The target was dihydrouracil dehydrogenase (NAD(+)) from Clostridium.

Target sequence: MEDNIKYKQIMEEATRCLLCYDPPCSKACPGKKAPSDIIMSLRFRNYKGAYYKTMEDLNRAGECGVACNNKMYCQKNCIRGKIDRPIKIKMVHEFLYKKHSKLEGVK

Starting minibinder sequence: GSVLRRFFRIHFRMDESDAEEYLEFLKENGISPEEIARKARIYVRYMARRDKSFEKYLLSDEELDEFDRELKEALQ

Predicted structure:
């Protein structure tokens, strides 16, 4: 039940993304993670692929927040932040670290 | 389809079993093949700008048309 609420939050957050052609979030990450690619995978409903890409980045550069010392340059540079608020990229990463196979409840 | 499955394997990280499950999921939930195809075109353009080393994995316009056809057929 709690996991279903988190899935809904994550998908609602992914839907807010503007799908930028030259995404400043991915360009700003000092760990060279690609939050735009992960969010795009969620927008495809490719939940397993979103998890795999998240883990590729984790295995290469550590957990989200490590390389940037939690400065979250990705969120600071998100275009959505100039409209209302940035995409919560750290929340998306943290959810995906734990819950890849449980996304079937999100439709 | 070879274009559709190659795209899924490379860009979605899907083996053949994953791809079959994904296509069934799309069909069961009434997800529009046109919407997926449109997003694939956005993705290809995004990857072309992000990393030139991915150029050999990108779909040409002709391959994107074939992707669209294969996806529509798979979701009938």
């Amino acid at each position: 039940m709690e996991d279903n609420i988190k899935y809904k939050q994550i998908m609602e957050e992914a839907t807010r993304c503007l799908l930028c052609y030259d995404p400043p979030c991915s360009k700003a990450c000092p760990g060279k993670k690609a939050p735009s690619d992960i969010i795009m995978s969620l927008r495809f409903r490719n939940y397993k692929g979103a998890y795999y890409k998240t883990m590729e980045d984790l295995n290469r550069a550590g957990e989200c927040g490590v390389a940037c010392n939690n400065k979250m340059y990705c969120q600071k540079n998100c275009i959505r932040g100039k409209i209302d608020r940035p995409i919560k990229i750290k929340m998306v990463h943290e959810f995906l670290y734990k819950k890849h196979s449980k996304l079937e409840g999100v439709k | 389809g070879s274009v559709l499955r190659r795209f899924f394997r490379i860009h979605f990280r899907m083996d053949e079993s994953d791809a079959e499950e994904y296509l069934e999921f799309l069909k069961e939930n009434g997800i529009s093949p046109e919407e997926i195809a449109r997003k694939a075109r956005i993705y290809v353009r995004y990857m072309a700008r992000r990393d030139k080393s991915f150029e050999k994995y990108l779909l040409s316009d002709e391959e994107l048309d074939e992707f669209d056809r294969e996806l529509k057929e798979a979701l009938q």

All structures and outcomes below were predicted by computation, not measured in an assay.

## Step 1: positions 31, 39 and 40

The starting binder, the initial reference, received I to D at position 31, K to M at 39 and A to W at 40. Loop residue I31 had touched target R45; on helix 3, K39 had touched target R43 and F44, and A40 target F44. Predicted binding was sharply down, and no reliable pose emerged. Crowding by tryptophan was one possible cause, and the mutations were discarded.

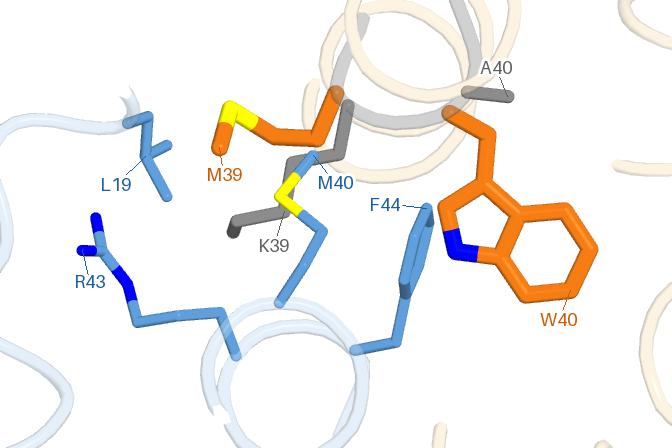
K to M at position 39 and A to W at 40, overlaid on the earlier pose, with old side chains gray, new ones orange and target L19, M40, R43 and F44 blue. These views use one predicted model apiece and draw its polar contacts as dashes; only those that persist from model to model count as bonds in the text.

## Step 2: position 39

The mutation K to L at position 39 replaced the lysine lying against target R43 and F44. Modelled binding improved, and this variant became the reference. Leucine kept both contacts, probably suiting their nonpolar surfaces without bringing a positive charge near R43. Binder E35 gained a salt bridge to target R45, and binder Y46 a hydrogen bond to target D37. Backbone hydrogen bonds to target K53 and N46 disappeared, as did a like-charge approach between binder R13 and target K53.

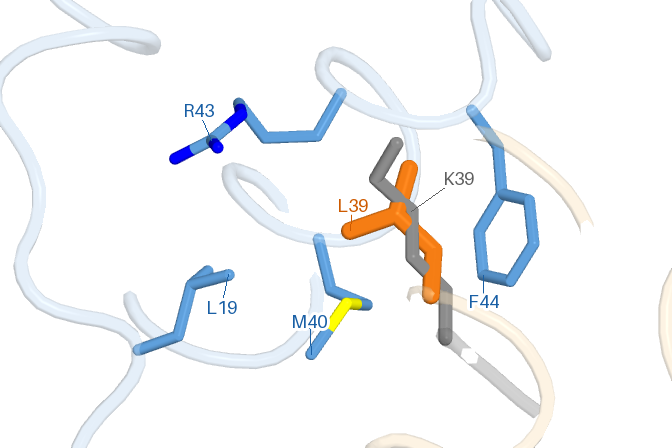
K to L at position 39, with target L19, M40, R43 and F44.

## Step 3: position 22

On helix 2, Y to W at position 22 replaced a tyrosine that hydrogen-bonded to the target's F44 backbone and rested on R45. The model suggested far lower affinity than the reference and could not place the binder reliably. The larger ring may have fitted poorly among its existing neighbours.

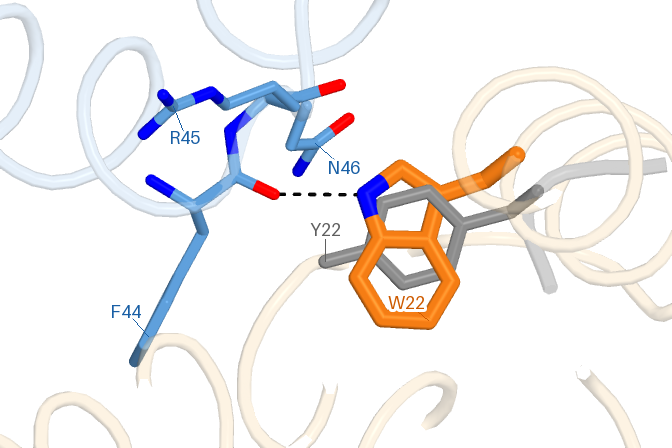
Y to W at position 22, with target F44, R45 and N46.

## Step 4: position 40

The mutation A to S at position 40 added a hydroxyl where alanine met target F44. Predicted binding fell steeply. Serine still touched F44, suggesting that a polar group was costly against this aromatic ring.

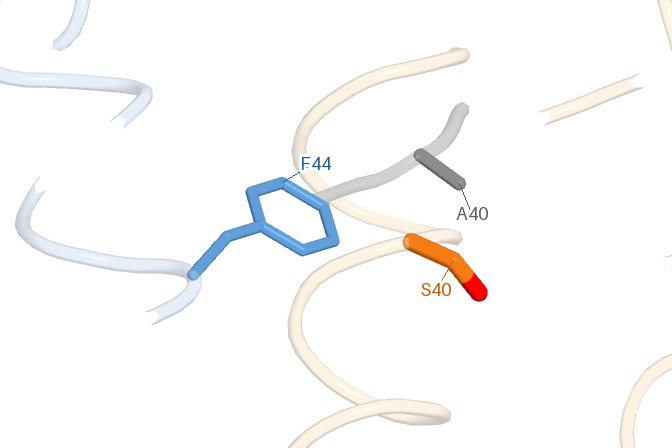
A to S at position 40, beside target F44.

## Step 5: positions 14, 15 and 35

This step combined M to Y at position 14, D to W at 15 and E to W at 35. In the binder's loop, M14 had grazed target N46 and D15 had no consistent partner; E35, on helix 3, had paired with target R45. Computed binding suffered badly, leaving no dependable pose. Added bulk or the removal of acidic groups could have contributed.

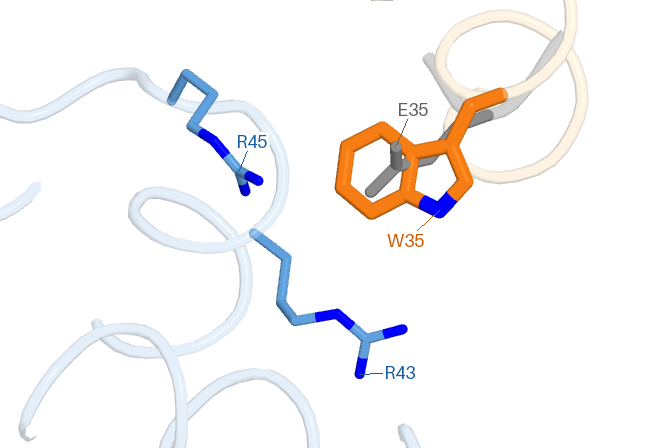
E to W at position 35, with target R43 and R45.

## Step 6: position 39

The mutation L to Y at position 39 enlarged the side chain contacting target R43 and F44. The model put affinity far below the reference. Tyrosine kept those partners, reached target L19 and hydrogen-bonded to R43, while binder R38 came near that same arginine. Repulsion or the ring's bulk may have outweighed the added contacts.

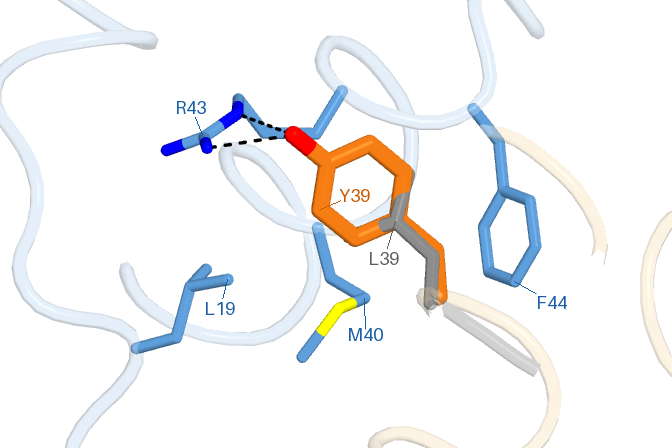
L to Y at position 39, with target L19, M40, R43 and F44.

## Step 7: positions 36, 39 and 50

Helix 3 received I to E at position 36, L to F at 39 and R to E at 50. Binder I36 and L39 had covered target F44, with L39 also meeting R43, and binder R50 had paired with target D37. Expected binding dropped sharply, with no credible pose. Carboxylates plausibly suited neither the nonpolar F44 nor the acidic D37.

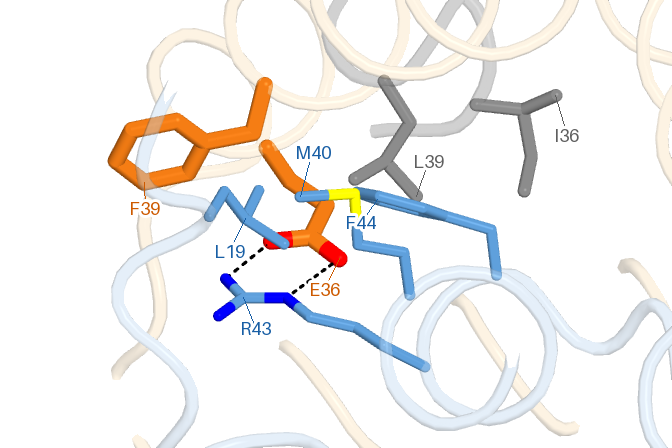
L to F at position 39 and I to E at 36, with target L19, M40, R43 and F44.

## Step 8: position 35

The mutation E to K at position 35 reversed the charge that paired with target R45. Predicted binding suffered. Although binder Y43 gained contact with target M40, the lysine sat near R45, probably turning attraction into repulsion.

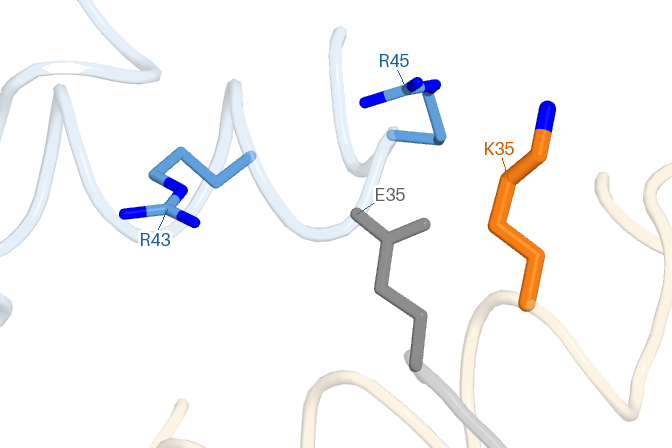
E to K at position 35, with target R43 and R45.

## Step 9: position 13

The loop mutation R to H at position 13 replaced an arginine salt-bridged to target E56. Modelled affinity stayed about where it was, and the reference was retained. Histidine found no lasting partner, so the bridge apparently contributed little.

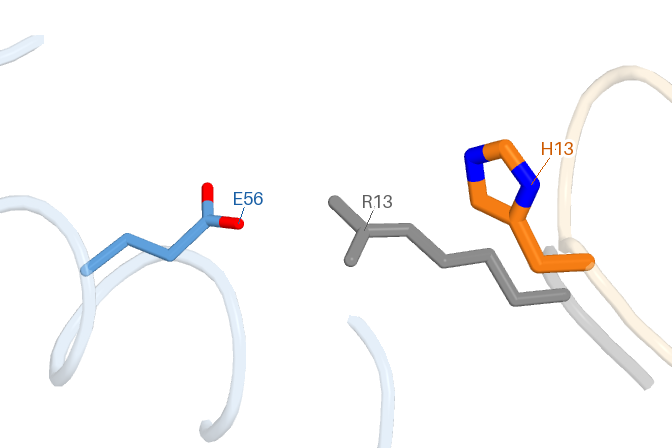
R to H at position 13, with target E56.

## Step 10: position 50

The mutation R to L at position 50 removed the charged partner of target D37. Computed binding was far down. Leucine made no consistent contact, and the binder shifted: its R13 switched from target E56 to D37, its F12 traded target N46 for M40, and its D18 lost target K48. The original salt bridge therefore seemed to help hold the pose.

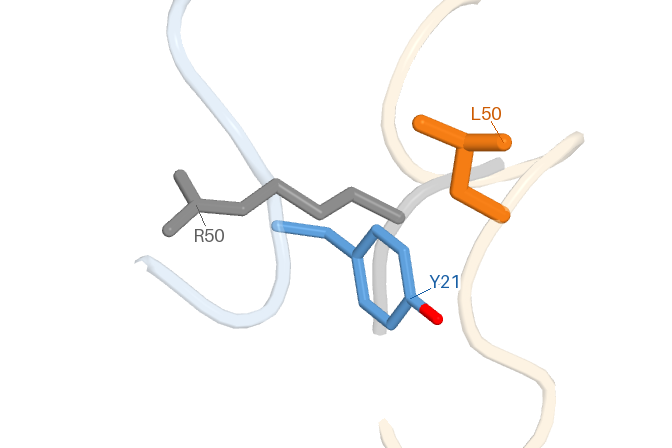
R to L at position 50 near target Y21, with the old binder overlaid on the new pose.

## Step 11: positions 22, 25 and 46

This step combined Y to W at position 22, F to H at 25 and Y to R at 46. On helix 2, Y22 had engaged the target's F44 backbone and R45, and F25 had touched target R45 and Y47. On helix 3, Y46 had touched target P23 and hydrogen-bonded to S36 and D37. Predicted binding improved, and all three mutations entered the reference.

Binder W22 preserved the tyrosine's contacts, and H25 added a hydrogen bond to target Y47. Binder R46 hydrogen-bonded to the backbone of target C20 and S36 while lying against Y21 and M40. Binder M14 and L26 also settled against target N46 and R45, respectively. Because W22 alone had fared badly, its companions apparently compensated, perhaps through room left by the smaller histidine or through the new hydrogen bonds. Neither companion was tested alone.

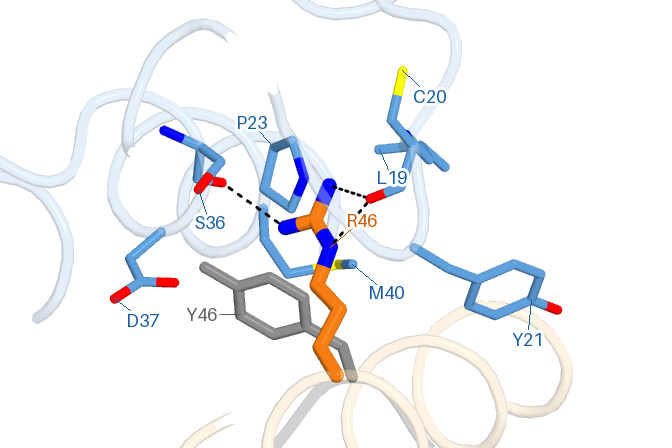
Y to R at position 46, with target L19, C20, Y21, P23, S36, D37 and M40.

## Step 12: position 36

The mutation I to L at position 36 moved the branch point of a side chain resting on target F44. The model suggested much lower affinity and gave no trustworthy pose. With size and hydrophobicity preserved, shape probably mattered here.

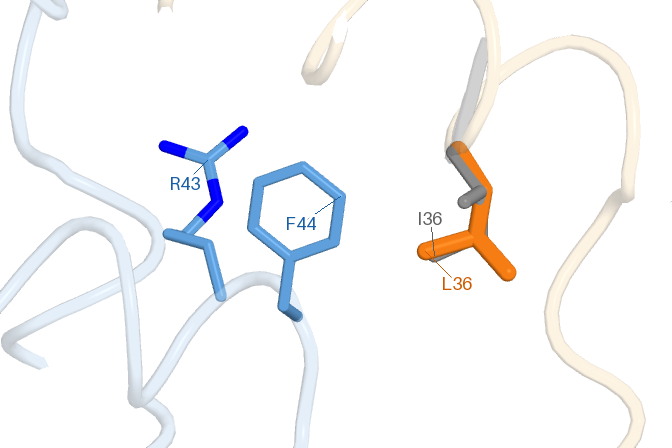
I to L at position 36, with target R43 and F44.

## Step 13: positions 11, 13 and 39

The mutations were H to F at position 11, R to I at 13 and L to F at 39. Binder H11, on helix 1, had lacked a regular partner, R13 had paired with target E56, and L39 had touched target R43 and F44. Predicted binding fell heavily, and the pose was unresolved. An aromatic residue at 39 was again suspect, though not isolated.

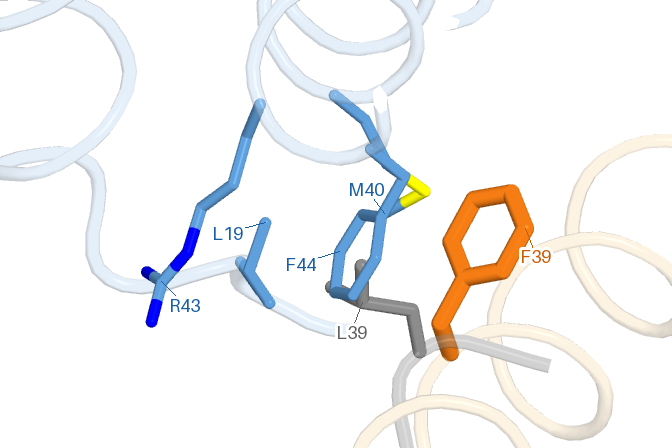
L to F at position 39, with target L19, M40, R43 and F44.

## Step 14: positions 43, 49 and 50

Helix 3 received Y to F at position 43, R to Y at 49 and R to H at 50. The original residues had contacted target F44, Y21 and D37, respectively. Modelled binding suffered severely, with no reliable placement. Losing the salt bridge to D37 was a plausible contributor, as in step 10.

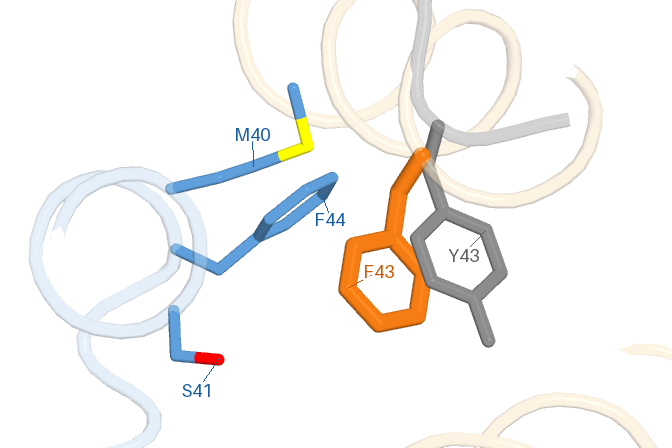
Y to F at position 43, with target M40, S41 and F44.

## Step 15: positions 14, 25 and 35

This step introduced M to Y at position 14, H to W at 25 and E to Y at 35. Binder M14 had touched target N46, H25 had engaged target R45 and Y47, and E35 had only brushed target R43. Computed affinity ended far lower, without a dependable pose. The larger rings may have crowded the interface.

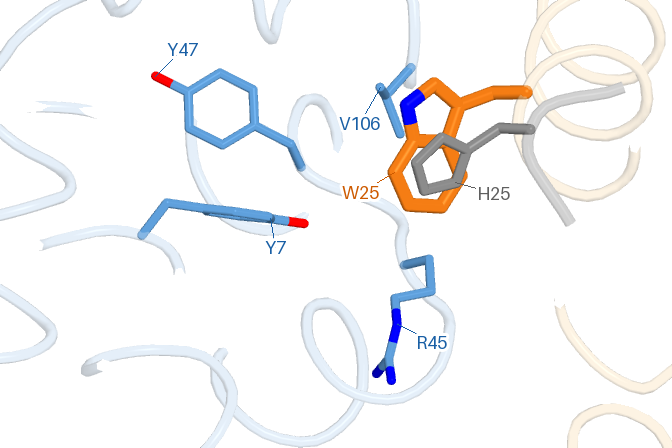
H to W at position 25, with target Y7, R45, Y47 and V106.

## Step 16: position 31

The mutation I to L at position 31 altered a loop residue lying against target R45. Expected binding was sharply down. Leucine still touched R45, so the contacts did not explain the loss.

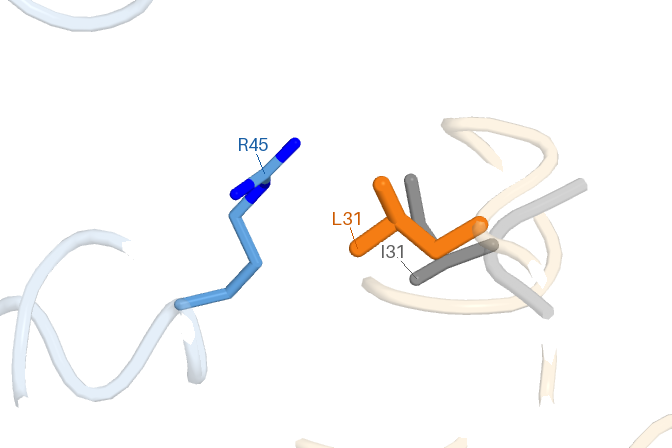
I to L at position 31, beside target R45.

## Step 17: positions 40, 43 and 49

The mutations were A to V at position 40, Y to N at 43 and R to M at 49. The first two sites had touched target F44, and the third target Y21. Predicted binding weakened. All those contacts persisted, and binder N43 also reached target M40. A poorer fit around F44 was possible, but the contacts identified no cause.

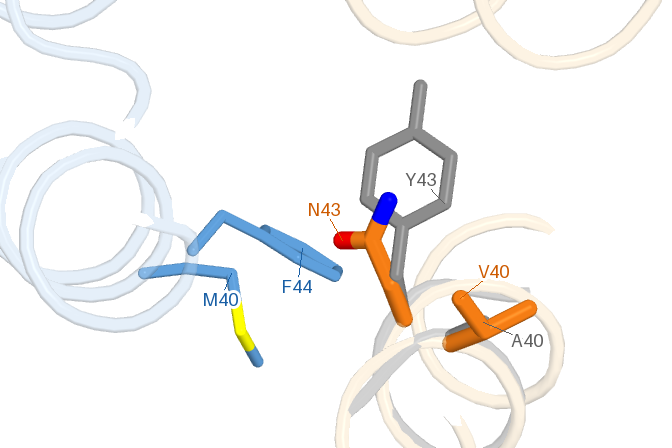
Y to N at position 43 and A to V at 40, with target M40 and F44.

## Step 18: position 45

On the binder's helix 3, R to K at position 45 replaced an arginine resting on target Y21. The model left affinity essentially unchanged, and the reference stood. Lysine kept the contact, presumably offering the ring a similar long, positively charged side chain.

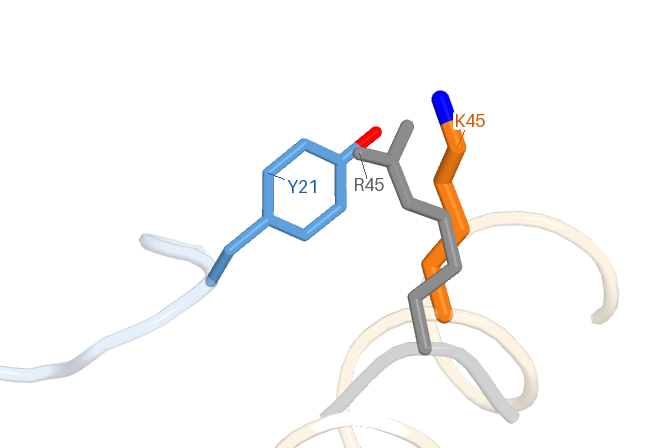
R to K at binder position 45, beside target Y21.

## Final design and target preferences

The best design came from step 11, and its predicted binding was far better than the starting binder's. It carried K to L at position 39, Y to W at 22, F to H at 25 and Y to R at 46.

Final sequence: GSVLRRFFRIHFRMDESDAEEWLEHLKENGISPEEIARLARIYVRRMARRDKSFEKYLLSDEELDEFDRELKEALQ

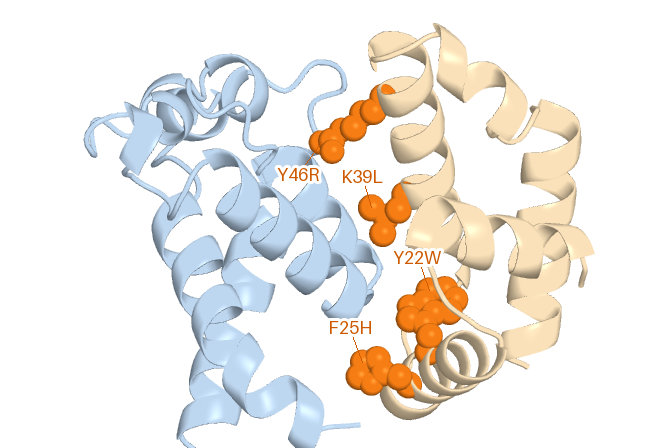
The final complex, with the target pale blue, the binder pale orange and side chains differing from the start as orange spheres.

The predictions favored a closely fitted, largely nonpolar surround for target F44, formed by binder F12, I36, L39, A40 and Y43. Leucine outperformed lysine and tyrosine at 39, alanine outperformed serine at 40, and isoleucine outperformed leucine at 36. Target R45 was covered by binder W22, H25, L26 and I31, while binder R46 reached the target backbone. The binder's W22, H25 and R46 were supported only as a set.

The predictions also favored arginine at binder position 50, opposite target D37, whereas binder positions 13 and 45 tolerated histidine and lysine, respectively. They argued against lysine at 35, aromatic residues at 39, polarity at 40, and even the conservative replacement of isoleucine by leucine at 31 or 36.